# Side-chain changes in a minibinder against a Bacteroidota shikimate kinase

The site on this shikimate kinase from Bacteroidota is a largely helical surface where aliphatic side chains and a methionine lie among serines and charged residues. A binder has to cover the nonpolar groups without leaving their polar neighbors cut off from water and unpaired. All structures and binding outcomes described here come from computation rather than measurement.

Target sequence: MSKPVFLIGYMGSGKSTAGRKLARMLGYAFEDTDELIASMTGKTIEEIFDSEGEDAFRILEHSVIRSLAGRVNTVIATGGGAPCYFDNLSLMQRSGITVYIKLNPVSIVKRLSQSKTNRPLIKKIGHDQLLPWVTRHLEQRALFYEKAHIIFKGENPDLNELAGQIKSFRP

Starting binder, 85 residues: HRQRELRREAWRELIKALRGMYRGDFGDFRAVLKRIRQLLDQFNDEESRRFRRIFESVIEFLEEQFREFFRRRRRRRHGRHHHHR

Predicted starting complex, target first:
């Protein structure tokens, strides 16, 4: 039985897509914490923020991560903010292998601009301000992401290489 | 239909407990948690039972916060003052 694999990284890094593929390669189950929260509550993450507030979402997110920490043979994609709150990062690192799917800010902006799900954020910030904003926001969050056990380049990823790193990982 | 409504109701009760905790108001805390557990006991389809463990994890977190709040109040009532480093 193998420890869970937690994928962390900024919005737009493709954690869920990469995570599903990685789980198939490893013969593991796959979970996405945002999808679990949305399915459990019947609300989108945006709806939860609007109706219940960010604090409620972060507590729920923390509790979901705690509930998944005992899983085996499972790849878990987490939300972009998940490692930054409570003891979530420490918990994930004690219970499993943390993998940072790393993109540079230009790559993030490109992916956010191509995504329909991030259009409200882009409109709120403004096209000209998106890159500076993402750069600053990522710098703050990278303080958490860079502590991952494995840092993996998300631009054109070689998931066979990542699977190999995970299989050979020893704390 | 019924199972989805149970999950939504359990979520709404959980939000009441979270809001109380945020305000430092634990007056209805045990009653709200009891209500949530009663709703969880009615979960009977596979999807709802999958989510039960997550709901219970949130309850556990809330109970930890409640116990810590109670311990702090008991210590102050006994007149003990401890410096935090």
């Amino acid at each position: 039985m193998s420890k869970p694999v937690f994928l962390i990284g900024y919005m737009g890094s493709g954690k869920s897509t990469a995570g599903r593929k990685l789980a198939r390669m490893l013969g593991y189950a796959f979970e996405d914490t945002d999808e679990l929260i949305a399915s459990m509550t019947g609300k989108t993450i945006e709806e939860i923020f609007d109706s219940e507030g960010e604090d409620a979402f972060r507590i729920l997110e923390h509790s979901v991560i705690r509930s998944l920490a005992g899983r085996v043979n499972t790849v878990i994609a987490t939300g972009g903010g998940a490692p930054c709150y409570f003891d979530n990062l420490s918990l994930m690192q004690r219970s499993g292998i943390t993998v940072y799917i790393k993109l540079n800010p230009v790559s993030i902006v490109k992916r956010l601009s191509q995504s329909k799900t991030n259009r409200p954020l882009i409109k709120k910030i403004g096209h000209d301000q998106l890159l500076p904003w993402v750069t600053r926001h990522l710098e703050q969050r990278a303080l958490f992401y860079e502590k991952a056990h494995i840092i993996f380049k998300g631009e054109n990823p070689d998931l066979n290489e990542l699977a190999g790193q995970i299989k050979s990982f020893r704390p | 239909h019924r199972q989805r409504e149970l999950r939504r109701e359990a979520w709404r009760e959980l939000i009441k407990a979270l809001r109380g905790m945020y305000r430092g108001d634990f007056g209805d805390f045990r009653a709200v948690l009891k209500r949530i557990r009663q709703l969880l006991d009615q979960f009977n389809d596979e999807e709802s039972r999958r989510f039960r463990r997550i709901f219970e994890s949130v309850i556990e977190f809330l109970e930890e916060q409640f116990r810590e709040f109670f311990r702090r109040r008991r210590r102050r009532r006994h007149g003990r003052h401890h410096h935090h480093r």

Each variant is made from the running best and compared with it. Mutations are always in the binder, and target residues are identified as such.

## 1. R7L + R53I + V58H

The computed result for R7L + R53I + V58H is much weaker binding. In the starting design, R7 on helix 1 only grazes target M40. On helix 3, R53 grazes target S67, and V58 rests against target S63. The variant cannot be placed reliably on the target. A bulkier, polar histidine may not fit the valine's space, but the three effects cannot be separated. The starting design remains the running best.

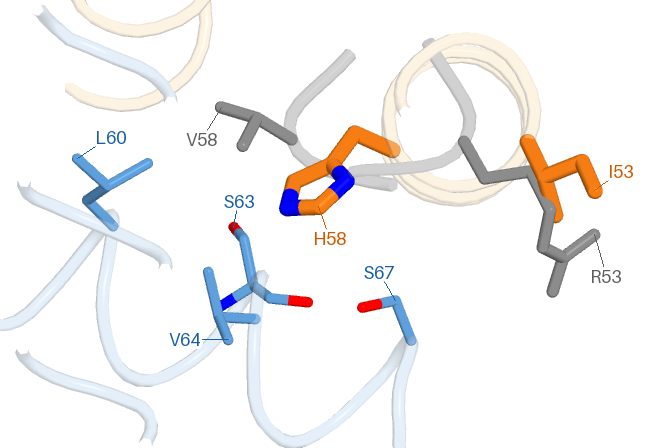
V58H and R53I with target L60, S63, V64 and S67; in close-ups, old side chains are gray, new ones orange and target residues blue. Each close-up shows one of several predicted models, with close polar atoms joined by dashes; the text goes by what most predictions agree on, which may be fewer bonds.

## 2. R53E

The predicted effect of R53E is favorable for binding. Both arginine and glutamate make only marginal contact with target S67, so the local contacts do not explain the gain. Glutamate may be more compatible with the positive charge of nearby target R71. Elsewhere, binder R8 now meets target G42, and binder F51 reaches target L36. R53E is carried forward.

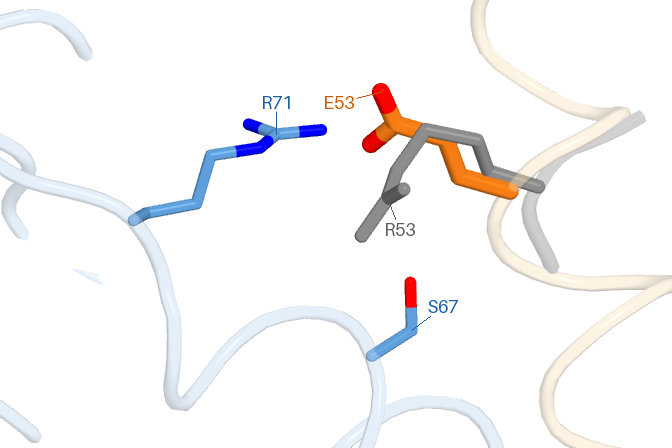
R53E with target S67 and R71.

## 3. R50E + F55V + E60D

The R50E + F55V + E60D variant shows far poorer predicted binding. In the running best, these helix 3 residues supply two salt bridges, R50 to target E31 and E60 to target R66, and the F55 ring lies against target M40. No dependable bound structure emerges. Repulsion from target E31, less cover for the methionine and a shorter acidic side chain could each contribute. None is kept.

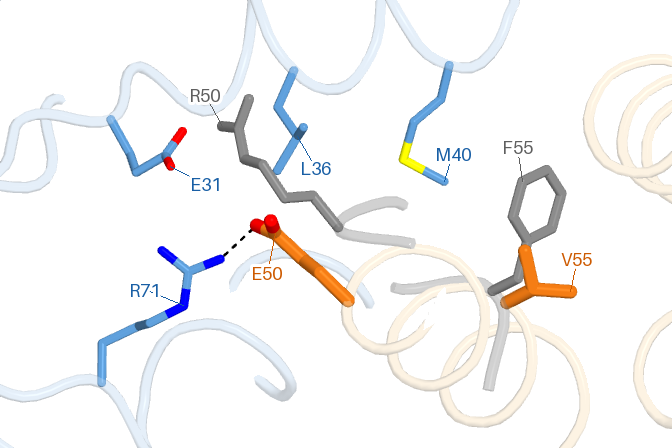
R50E and F55V with target E31, L36, M40 and R71.

## 4. I15D + E53S + F55A

The modelled outcome of I15D + E53S + F55A is a large loss of target engagement. Beforehand, I15 on helix 1 lies against target E52, E53 skims target S67, and F55 contacts target M40. The variant's placement is uncertain. Aspartate plausibly repels target E52, while alanine removes a broad nonpolar surface. Both variants that shrink F55 fare badly, although neither isolates it. The running best stands.

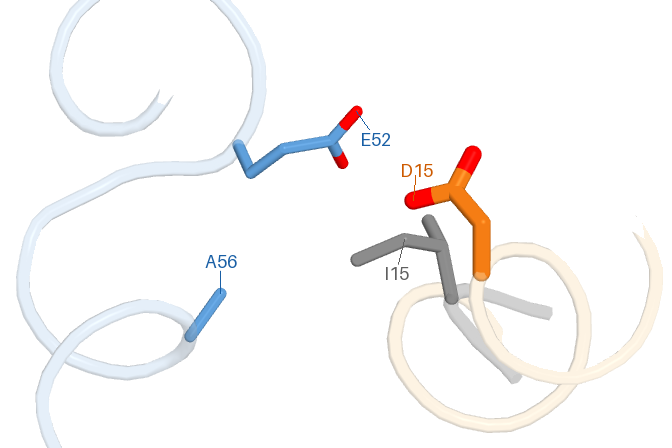
I15D with target E52 and A56.

## 5. R8A + I15N + E60V

The affinity of R8A + I15N + E60V is estimated to be lower than that of the running best. N15 keeps the contact with target E52 and adds a hydrogen bond, and binder R19 now also lies against that glutamate. However, A8 on helix 1 loses target G42, and V60 cannot form the salt bridge to target R66. These losses appear to outweigh the additions, and the variant is dropped.

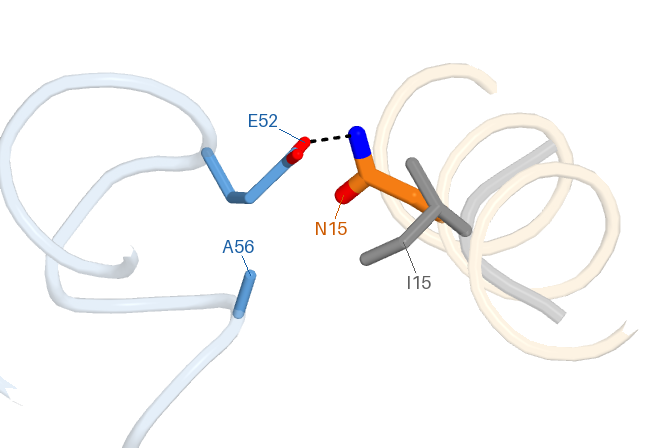
I15N with target E52 and A56.

## 6. L18I + D28G + R50K

Tighter binding is computed for L18I + D28G + R50K. On helix 1, I18 retains leucine's contact with target I59 and adds target A56, widening the nonpolar contact. K50 only brushes target L36, giving up arginine's salt bridge to target E31 but also its closeness to the like charge of target R71. Loop position 28 makes no stable contact in either form, and the two contacts gained with R53E lapse. Better packing or reduced repulsion could explain the gain. All three mutations are carried forward.

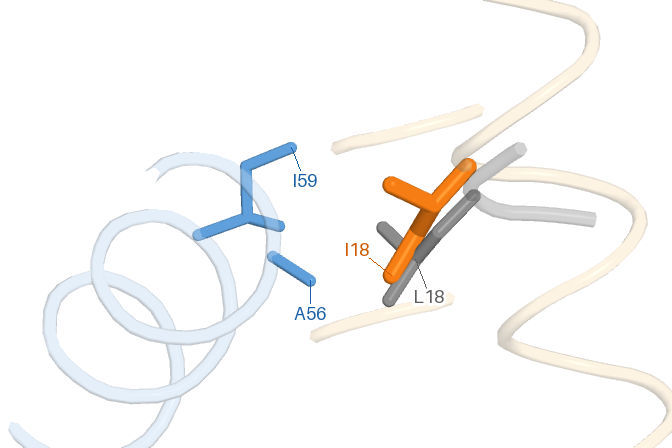
L18I with target A56 and I59.

## 7. K50E + F61Y + E64Q

K50E + F61Y + E64Q is predicted to be unfavorable for binding. On helix 3, Y61 touches target I59, H62 and F86, as phenylalanine does. E50 has no lasting target contact, and neutral Q64 gives up the salt bridge to target R66. That lost charge pair is a plausible cost, even though binder F51 regains target L36. The running best is unchanged.

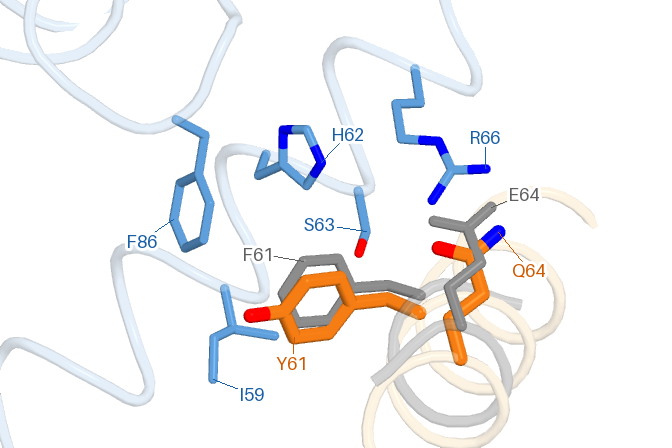
F61Y and E64Q with target I59, H62, S63, R66 and F86.

## 8. R19E + I54L + E64D

The R19E + I54L + E64D variant shows much poorer modelled binding. In the running best, R19 on helix 1 pairs with target E52 and hydrogen-bonds to the backbone of target S51. On helix 3, I54 sits against target M40 and V64, and E64 pairs with target R66. The variant has no reliable docked arrangement. Charge reversal beside target E52 is a likely penalty, though leucine's different branching and aspartate's shorter reach may also matter. The mutations are discarded.

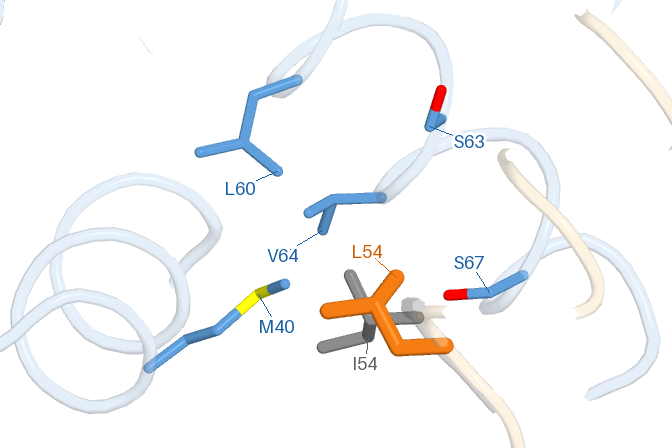
I54L, with the variant superimposed on the earlier design's pose, beside target M40, L60, S63, V64 and S67.

## 9. F61L

For F61L, the predicted outcome is a large loss of engagement. Leucine keeps target I59 and H62 but no longer reaches target F86. The salt bridge from binder E64 to target R66 also disappears, while binder M21 picks up target I59. Leucine seems to surrender the ring's reach without offering a polar interaction in exchange. F61 stays in the running best.

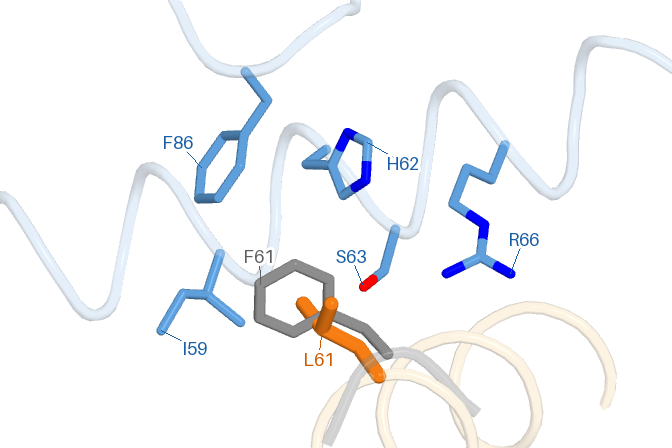
F61L with target I59, H62, S63, R66 and F86.

## 10. Y22R + F51Y + F61T

The estimated affinity of Y22R + F51Y + F61T is higher than that of the running best. On helix 1, Y22 lies against target D55 and I59, whereas R22 forms a salt bridge with D55 and a hydrogen bond to the backbone of target E52, a good match for this acidic patch. Y51 preserves the ring contacts with target S39 and M40. T61 loses target F86 but keeps target I59 and H62 and hydrogen-bonds to target S63 and R66.

Elsewhere, binder R8 gains target T41, binder I54 trades target V64 for L36, and binder R19 loses its bond to target S51. The three mutations are carried forward together.

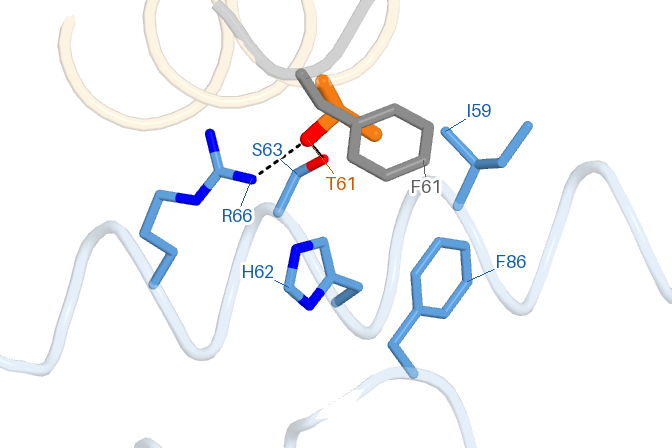
F61T with target I59, H62, S63, R66 and F86.

## 11. L14K + R22K + S57R

Computation gives much weaker binding for L14K + R22K + S57R. In the running best, L14 on helix 1 lightly touches target M40, R22 engages target E52 and D55, and S57 on helix 3 sits against target S63, bonding to its backbone. No trustworthy complex is obtained. Arginine may be too large for position 57, and the lysines may put charge beside the methionine or weaken the bonding at position 22. The variant is set aside.

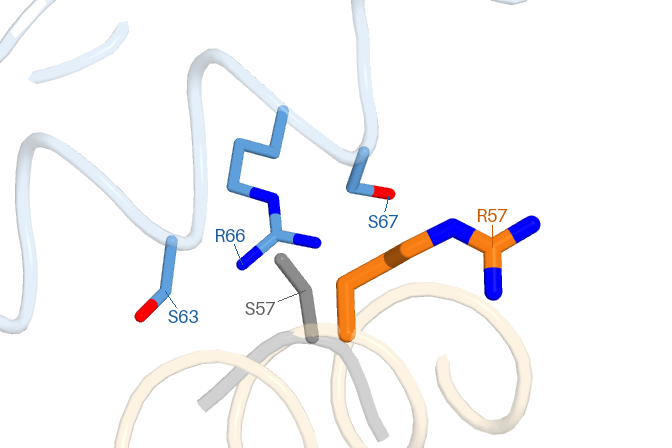
S57R with target S63, R66 and S67.

## 12. T61F

The predicted effect of T61F is roughly neutral. Phenylalanine recovers target F86 and gives up the hydrogen bonds to target S63 and R66. Binder I54 regains target V64, while binder E60 loses its packing against target R66. Aromatic contact and hydrogen bonding appear about equally useful here, which suggests that the gain in variant 10 comes from Y22R, F51Y or both. T61 is retained.

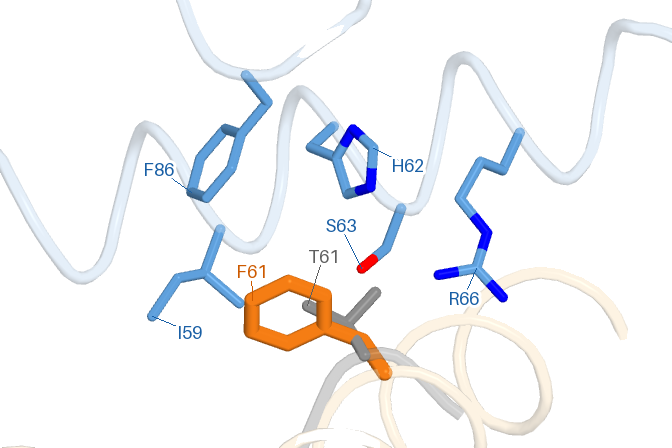
T61F with target I59, H62, S63, R66 and F86.

## 13. W11F

The W11F variant shows better predicted binding. On helix 1, tryptophan contacts target T41 and L60, whereas phenylalanine contacts target T41 and K43. Binder I54 also recovers target V64. The smaller ring may let the helices settle more snugly against the target. W11F is carried forward.

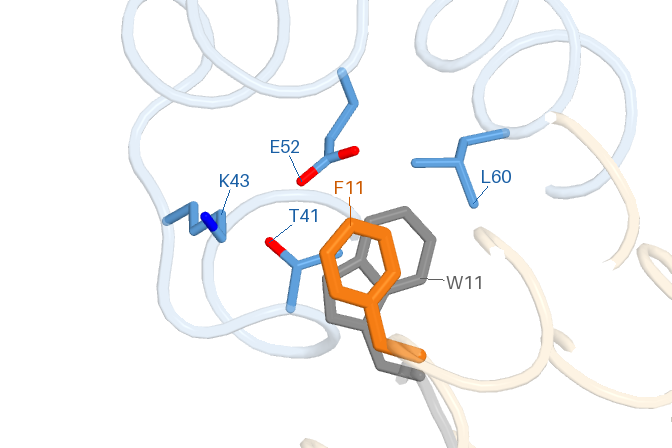
W11F with target T41, K43, E52 and L60.

## 14. I54A

The computed outcome of I54A is a large loss of engagement. Isoleucine spans target L36, M40 and V64, but alanine reaches only M40. Binder Y51 gains target L36, while binder R8 loses target T41 and G42. A lone methyl group probably leaves this hydrophobic patch underfilled. I54 is retained.

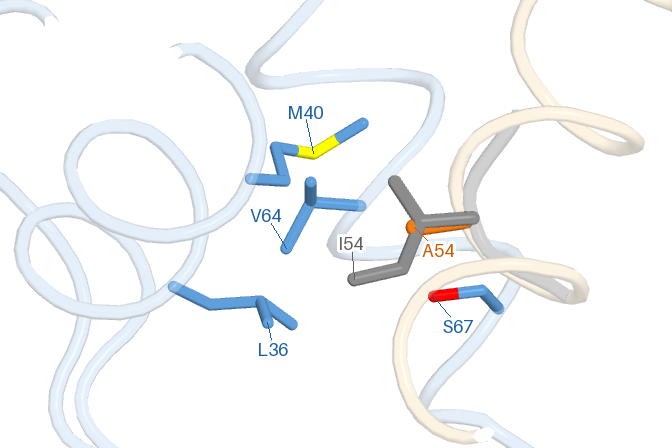
I54A with target L36, M40, V64 and S67.

## 15. E46P

The affinity of E46P is estimated to be close to that of the running best. Position 46 on helix 3 makes no persistent target contact with either side chain, which may explain why even proline, often disruptive in helices, is tolerated. The mutation is not adopted.

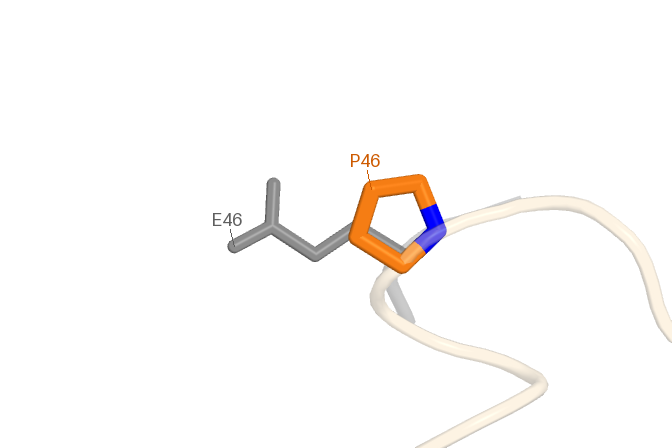
E46P, with no target residue near enough to be drawn.

## The resulting design and its interface

The overall best design is variant 13, which carries W11F + L18I + Y22R + D28G + R50K + F51Y + R53E + F61T. It is predicted to bind far better than the starting design, and its interface is modelled with confidence.

Final sequence: HRQRELRREAFRELIKAIRGMRRGDFGGFRAVLKRIRQLLDQFNDEESRKYREIFESVIETLEEQFREFFRRRRRRRHGRHHHHR

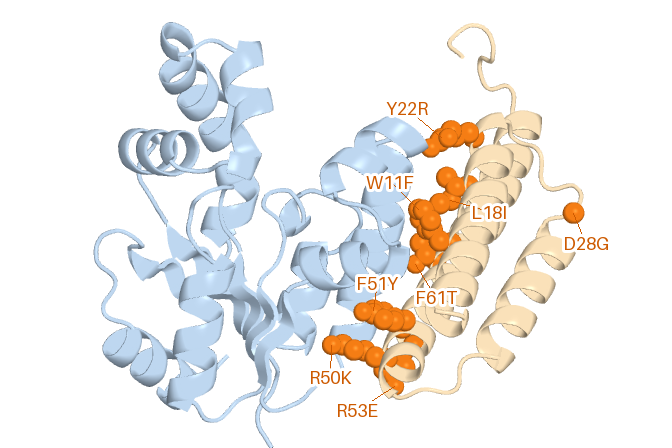
The final complex, with the target pale blue, the binder pale orange and side chains that differ from the start shown as orange spheres.

The predictions favor a well-filled nonpolar center. Binder I54 covers target L36, M40 and V64, aromatic rings at binder positions 51 and 55 meet target M40, and binder I18 covers target A56 and I59. Phenylalanine is preferred to tryptophan at binder position 11. Compact binder residues S57 and V58 face target S63, and binder position 61 accepts either hydrogen-bonding threonine or phenylalanine.

Around this center, the favored design pairs opposite charges: binder R19 and R22 with target E52 and D55, binder E60 and E64 with target R66 and, in the final model, binder K50 with target E31.

The clearest changes to avoid are alanine at binder position 54 and leucine at 61, each tested alone. Less directly, because the evidence comes from combined mutations, the predictions disfavor placing acidic residues opposite target E31 or E52, removing the partners of target R66, shrinking binder F55, and putting bulky side chains at binder positions 57 and 58.